User: The target is a TNT domain-containing protein from Burkholderiales: MAHCRNDPYAEERKAAEAAGWKKPDGSVWWPPNRGFQGDPVATELQPGQQLDRYGSERGTFMATAGTPYTDRALAPGTDKIALLNNYEVAKAITVKAGPAIPWFGEQGLGTQFETEKSVGELVATGCLLRK
The starting binder is an antibody Fv: VH: EVKLEESGGGLVQPGGSMKLSCAASGFTIRLKSMDWVRQSPEKGLEWVAEIDNDGPIPAIHYAESVKGRFTVSRDDSKSSVYLQMNSLRAEDTGIYYCSGDDFKYWGQGTLVTVSA VL: QVVLTQSPGIMSASPGEKVTITCSASSSLSNMYWFQQKPGTSPKLWIYSTSNLASGVPARFRGSGSGTSYSLTISRMEAEDAATYYCQQNLIYPLTFGGGTKLEIK

This is the structural model for those sequences.
């Protein structure tokens, strides 16, 4: 029997979907809570963990390597415009981890990781290796 | 033909506010990083702010000297980027450039003068 | 903050002379960008990702380096190369530029 889950974002998601994921001023209607469904958990990623990210090394969000695109809940067209980049953890990194909020008409709920420093900084300091 | 055009610069007193605009044509800014860079004789080129839309939320960063006073924003439907500057100081004086797509494109700049 | 130190600050070169401008980083980096600026104009991307020439940049320019040491080299100076050159790192926030090297023609 399905349980009706408390989803504090459901009303905003519904409104954003009805507006085509855009605010009246034409800007993108980004998800609340920094894109996390619920409270993320401090997690230490261990050397050897495989990660990936669509887009530049200026960002701070990554996923477990191979996470299906629809589970990431990224802005529409990201997979057409941005390259998918792969990384391996070389030194332990503390991150916030949790499921991506369903948004942009995507399923979400894939695990996303938020780093304190950009991907580029983590590569430059040897915490991540480009694959 | 790619073009970035800044506007909104001028003379302002210390403590004042000003909003800069950058209009892009010949290139889509959607999912591209857009930056503000300023230049003065005293400090040379100085990165000010960045806004990038290639994650689950926008990535926004500021130089420490402007954090809390400046706000970068964008409207991809208007192909435009904005810089709201509050609590302006003499040290904020300079030519402000809009730069796009990982610094590949630059506008002509708009002069901001903060003087009593 | 990663500090980029350019050397020399100002230099002159005769036509045909080899020119090397250096950029030293206070922390190890994996790439460097270079910009050319002439008086009264905006900066132009000149070299990206350490060694790639931007569109329209003459082949006499070369970028190289790794870690904390990067350089821009002109194999044979031409008058049109007189300009100020800036290095930039754009990996570690805040993003930073070098102080510039003004290259003059003799």
How does it sit?

Advisor: All structures here are modelled, and all outcomes are predictions, not measurements. Numbering runs sequentially along each chain. HC and LC mark the binder's heavy and light chains, and unmarked residues are the target's.

HC E50 and HC D102 form salt bridges with R58, and HC D54 forms one with R53. The second HC loop covers W30, F61 and L74, while the third LC loop meets S118 and E121.

User: What does LC Y93W do?

Advisor: The tyrosine rests against S118. Tryptophan ranks better and enters the running best. It keeps that contact and adds T60, so the larger ring probably covers more surface in this setting.

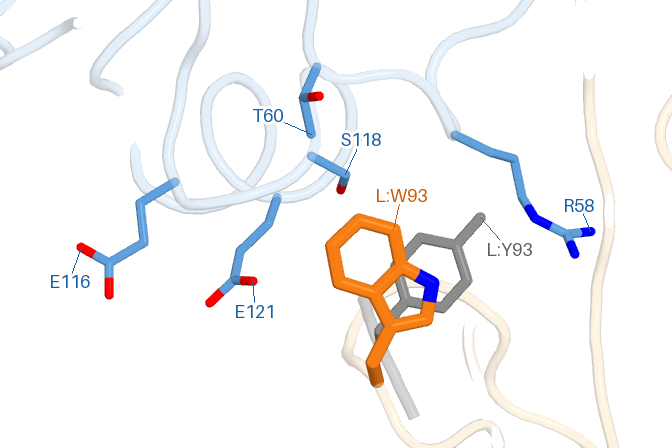
LC Y93W near T60 and S118, with the old side chain gray, the new one orange and target residues blue. The close-ups each come from a single predicted structure, whose polar contacts are dashed; some don't hold up in repeat predictions, and the text doesn't count them.

User: And HC R30M + HC L31T?

Advisor: HC R30 hydrogen-bonds to the P76 backbone, HC L31 touches T78, and both meet I81. The pair ranks about the same and is not kept. Methionine lies against A75, P76 and I81, perhaps offsetting the lost bond, while threonine retains leucine's partners.

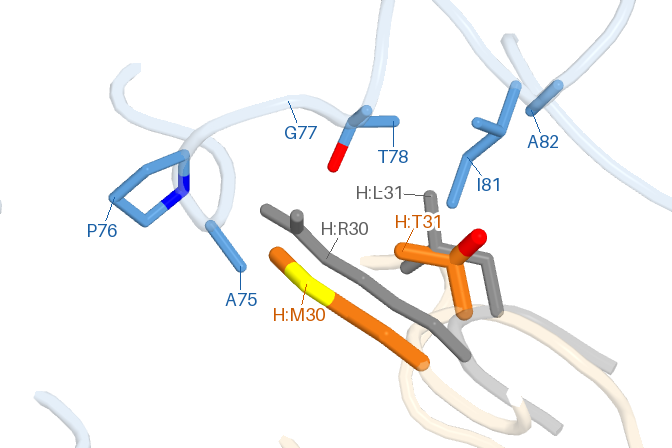
HC R30M + HC L31T beside A75, P76, T78 and I81.

User: What about HC R30G + HC P56E?

Advisor: This replaces the arginine at P76 and I81 and a proline lying against F61 and L74. The design ranks far worse. The binder shifts, both new residues only graze the W30 area, and HC D35 loses its salt bridge to R58. Either change could be responsible.

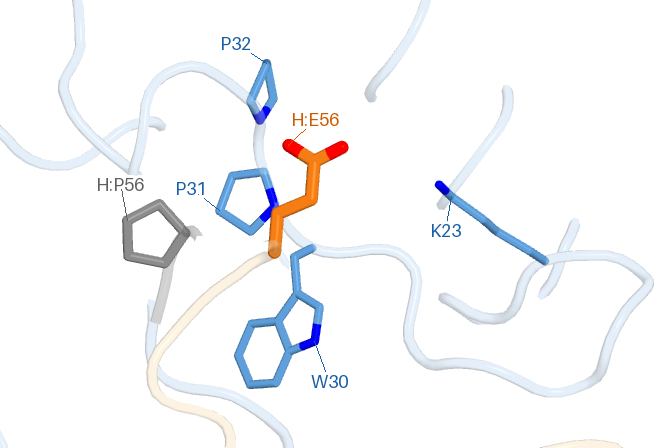
HC P56E near K23, W30 and P32, with the old binder laid onto the new pose.

User: How does HC N53S + LC W93Y fare?

Advisor: HC N53 touches W30, and LC W93 spans T60 and S118. This step ranks worse. Serine still meets W30, but tyrosine trades the tryptophan's packing for a hydrogen bond to the R58 backbone. That trade is a plausible cost, given the first step.

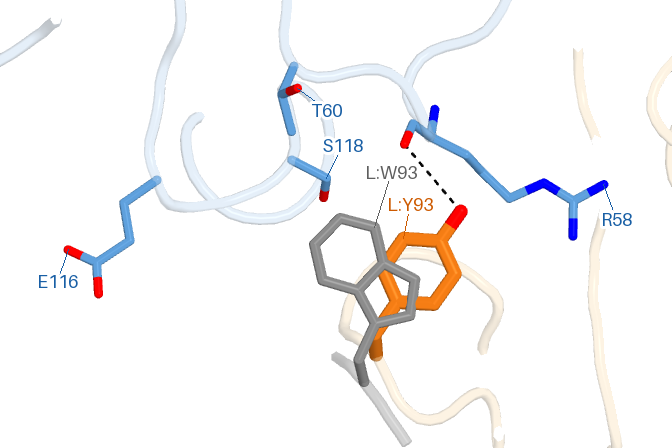
LC W93Y beside R58, T60 and S118.

User: And HC L31G + LC W93T?

Advisor: The leucine sits against helical T78 and I81, the tryptophan against T60 and S118. The result ranks worse. Glycine scarcely reaches I81 and threonine finds no lasting partner, suggesting that too much packing is lost.

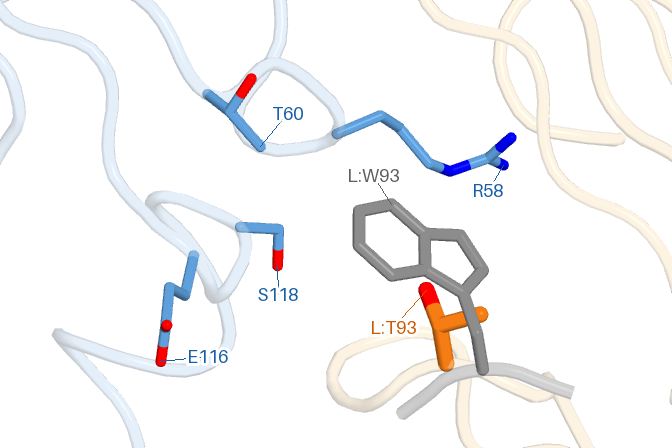
LC W93T near T60 and S118.

User: What happens with HC N53Y + HC P56K?

Advisor: The asparagine meets W30, and the proline F61 and L74. The ranking holds about level, so the running best stays. Tyrosine adds V28, while lysine keeps the proline's partners and hydrogen-bonds to Q112 and the R72 and A73 backbones. HC D54 loses its bonds to S56, which may cancel those gains.

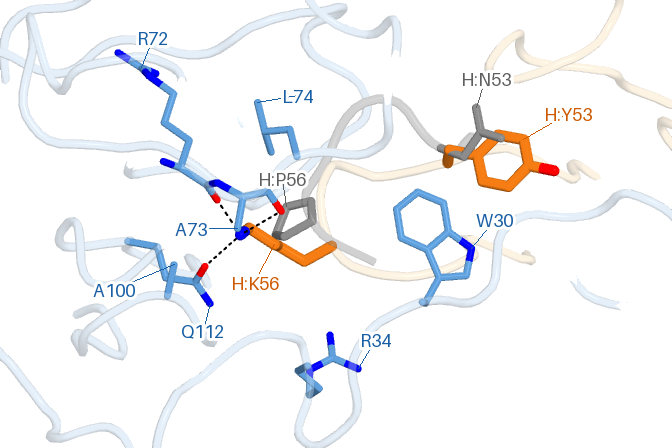
HC N53Y + HC P56K among W30, R72, A73, L74 and Q112.

User: And HC D54R + HC P58D?

Advisor: HC D54 pairs with R53 and bonds to S56, while HC P58 leans on W30. Together the changes rank far worse. The new aspartate hydrogen-bonds to W30, but the arginine, though still bonded to S56, gives up the salt bridge and approaches R58. Charge repulsion is a likely contributor.

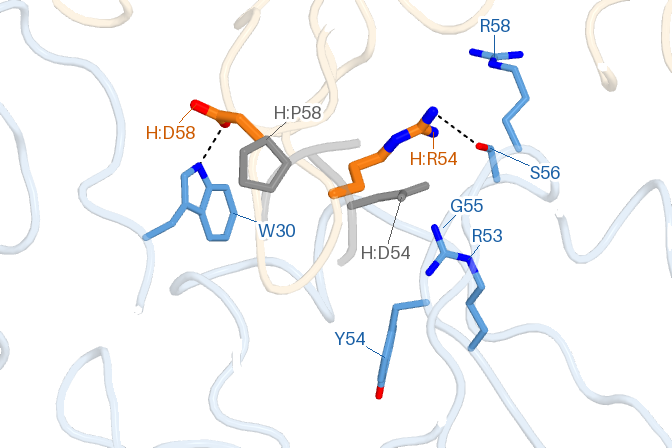
HC D54R + HC P58D near W30, R53, S56 and R58.

User: What about HC P56D alone?

Advisor: Replacing the proline at F61 and L74 this way ranks far worse. Aspartate keeps F61 and gains a salt bridge to R53, but loses L74. Burying a short, charged side chain beside hydrophobic residues probably costs more than the bridge repays.

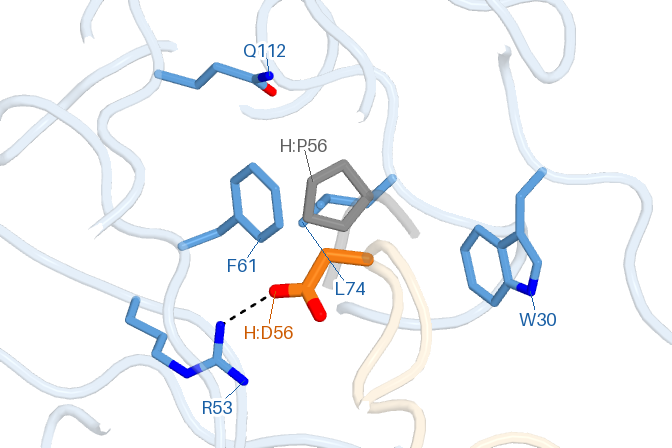
HC P56D beside R53, F61 and L74.

User: How about HC L31T + HC D102N?

Advisor: The leucine contacts T78 and I81, and the aspartate, in the third HC loop, pairs with R58. The design ranks much the same and is set aside. Threonine retains I81, while asparagine only brushes R58. HC D35 and HC E50 may already satisfy that arginine's charge.

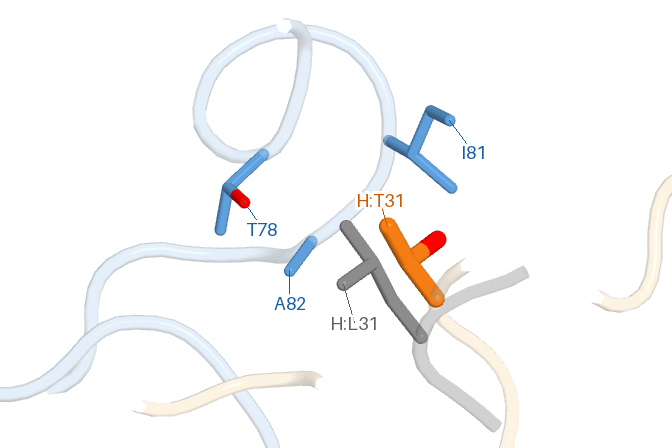
HC L31T near T78 and I81.

User: And HC D102E + LC L29V?

Advisor: HC D102 pairs with R58, whereas LC L29, in the first LC loop, has no steady partner. This ranks better, and both changes join the running best. Glutamate hydrogen-bonds to S56, and valine just reaches A124. HC D54 moves its hydrogen bonds from S56 to T60, so the longer acid may be reorganizing this polar patch, though neither change is tested alone.

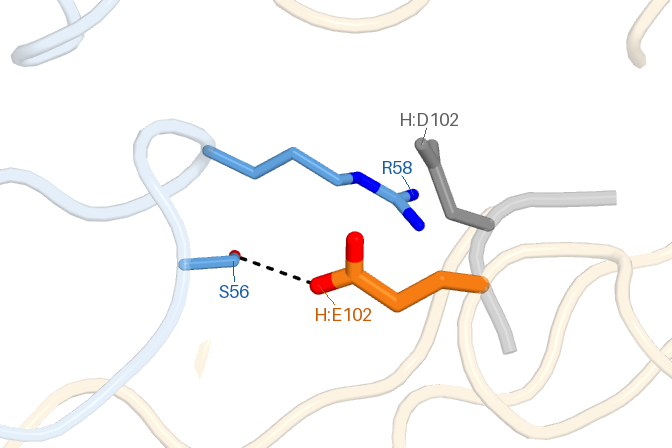
HC D102E beside S56 and R58.

User: What does HC L31V + LC S30R do?

Advisor: HC L31 now touches I81. LC S30 nestles against V123 and A124, hydrogen-bonding to R130 and the G120 backbone. The pair ranks worse. Valine preserves the I81 contact, but arginine keeps only A124, and HC D54 lets go of T60. Arginine is probably too bulky for the serine's niche.

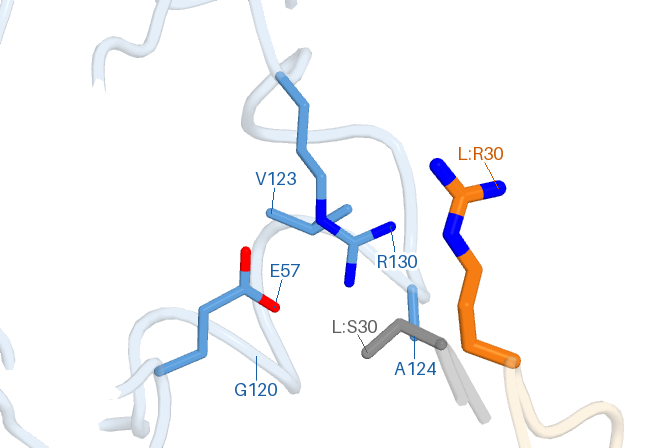
LC S30R near G120, V123, A124 and R130.

User: And HC D35E + LC W93N?

Advisor: The aspartate forms a salt bridge with R58, and the tryptophan now covers R58, T60 and S118. This step ranks worse. Glutamate makes no stable contact, and asparagine swaps ring packing for hydrogen bonds to R58 and E121. Either loss could matter, as could HC D54 leaving T60.

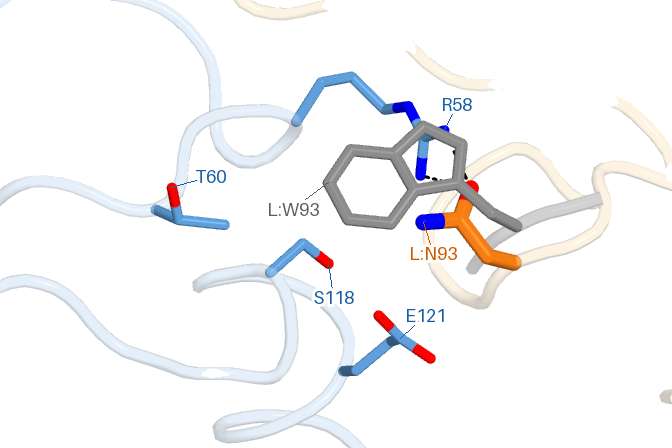
LC W93N among R58, T60, S118 and E121.

User: What about LC I92V + LC W93Y?

Advisor: The isoleucine rests on E121, next to the tryptophan on R58, T60 and S118. The combination ranks far worse. Valine still meets E121, tyrosine keeps only R58, and HC D54 again loses T60. These contacts do not fully explain so large a drop.

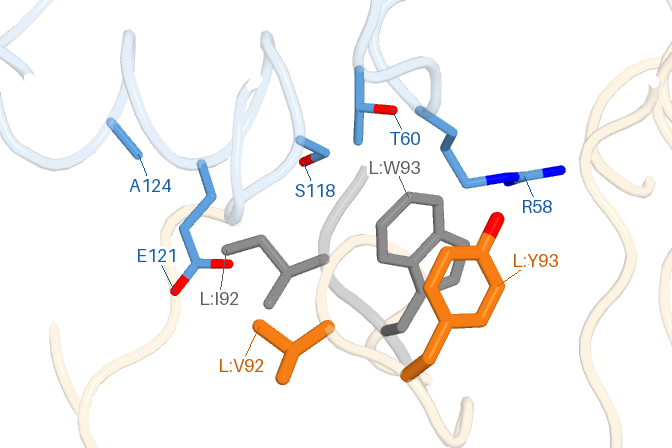
LC I92V + LC W93Y near R58, T60, S118 and E121.

User: And HC K32R + LC W93Y?

Advisor: The lysine, in the first HC loop, only grazes I81, while the tryptophan covers R58, T60 and S118. This ranks better and becomes the running best. Arginine settles against I81, and tyrosine against R58. R58 also gains a hydrogen bond from HC S33, a salt bridge from HC E102 and contact with LC L95. Since tyrosine fares worse in its other settings, the arginine probably helps, perhaps by seating the binder more closely around R58.

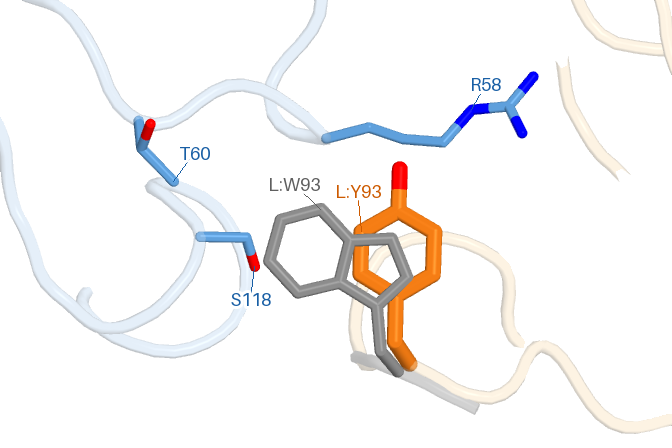
LC W93Y with R58, T60 and S118.

User: How does HC N53D + HC P56A fare?

Advisor: The asparagine lies on W30, and the proline now on G35 and F61. The design ranks far worse. Aspartate keeps W30 and alanine keeps only F61, while HC D35 loses its bridge to R58 and HC D54 its bond to the T60 backbone. A looser loop or the added charge could be the cause.

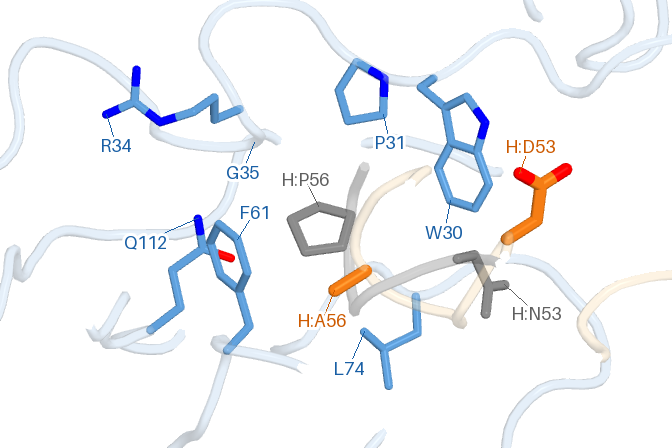
HC N53D + HC P56A near W30, G35 and F61.

User: Which design is best overall?

Advisor: The one carrying HC K32R + HC D102E + LC L29V, with LC Y93 restored. It ranks far better than the start, and its interface is predicted with confidence.

Its sequence is: VH: EVKLEESGGGLVQPGGSMKLSCAASGFTIRLRSMDWVRQSPEKGLEWVAEIDNDGPIPAIHYAESVKGRFTVSRDDSKSSVYLQMNSLRAEDTGIYYCSGDEFKYWGQGTLVTVSA VL: QVVLTQSPGIMSASPGEKVTITCSASSSVSNMYWFQQKPGTSPKLWIYSTSNLASGVPARFRGSGSGTSYSLTISRMEAEDAATYYCQQNLIYPLTFGGGTKLEIK

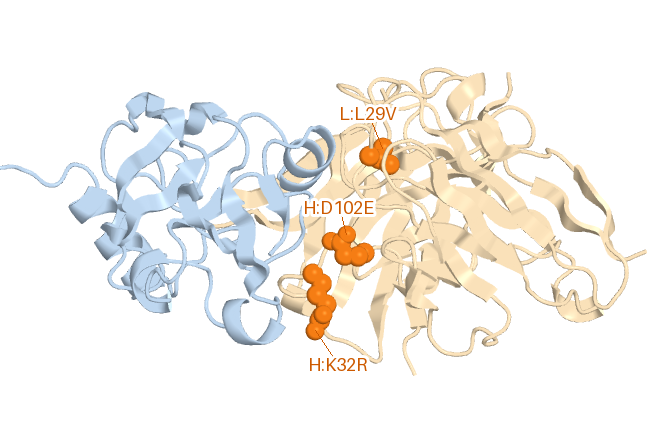
The final complex, with the target pale blue, the binder pale orange and side chains that differ from the start as orange spheres.

User: What does this target want from a binder?

Advisor: The predictions favor surrounding R58 with acids at HC 35, HC 50 and HC 102, although the last can be neutral with little apparent cost. They also favor an aromatic ring at LC 93, with the choice of tyrosine or tryptophan depending on the other changes. HC D54 suits R53 and T60, HC P56 suits F61, and small, polar LC S30 fits beside G120 and R130. HC L31 and HC R32 supply packing against I81.

They disfavor an acid at HC 56 most clearly. On the less certain evidence of paired changes, they also disfavor positive charge at HC 54, bulk at LC 30, a longer acid at HC 35, and smaller side chains at HC 56, LC 92 or LC 93.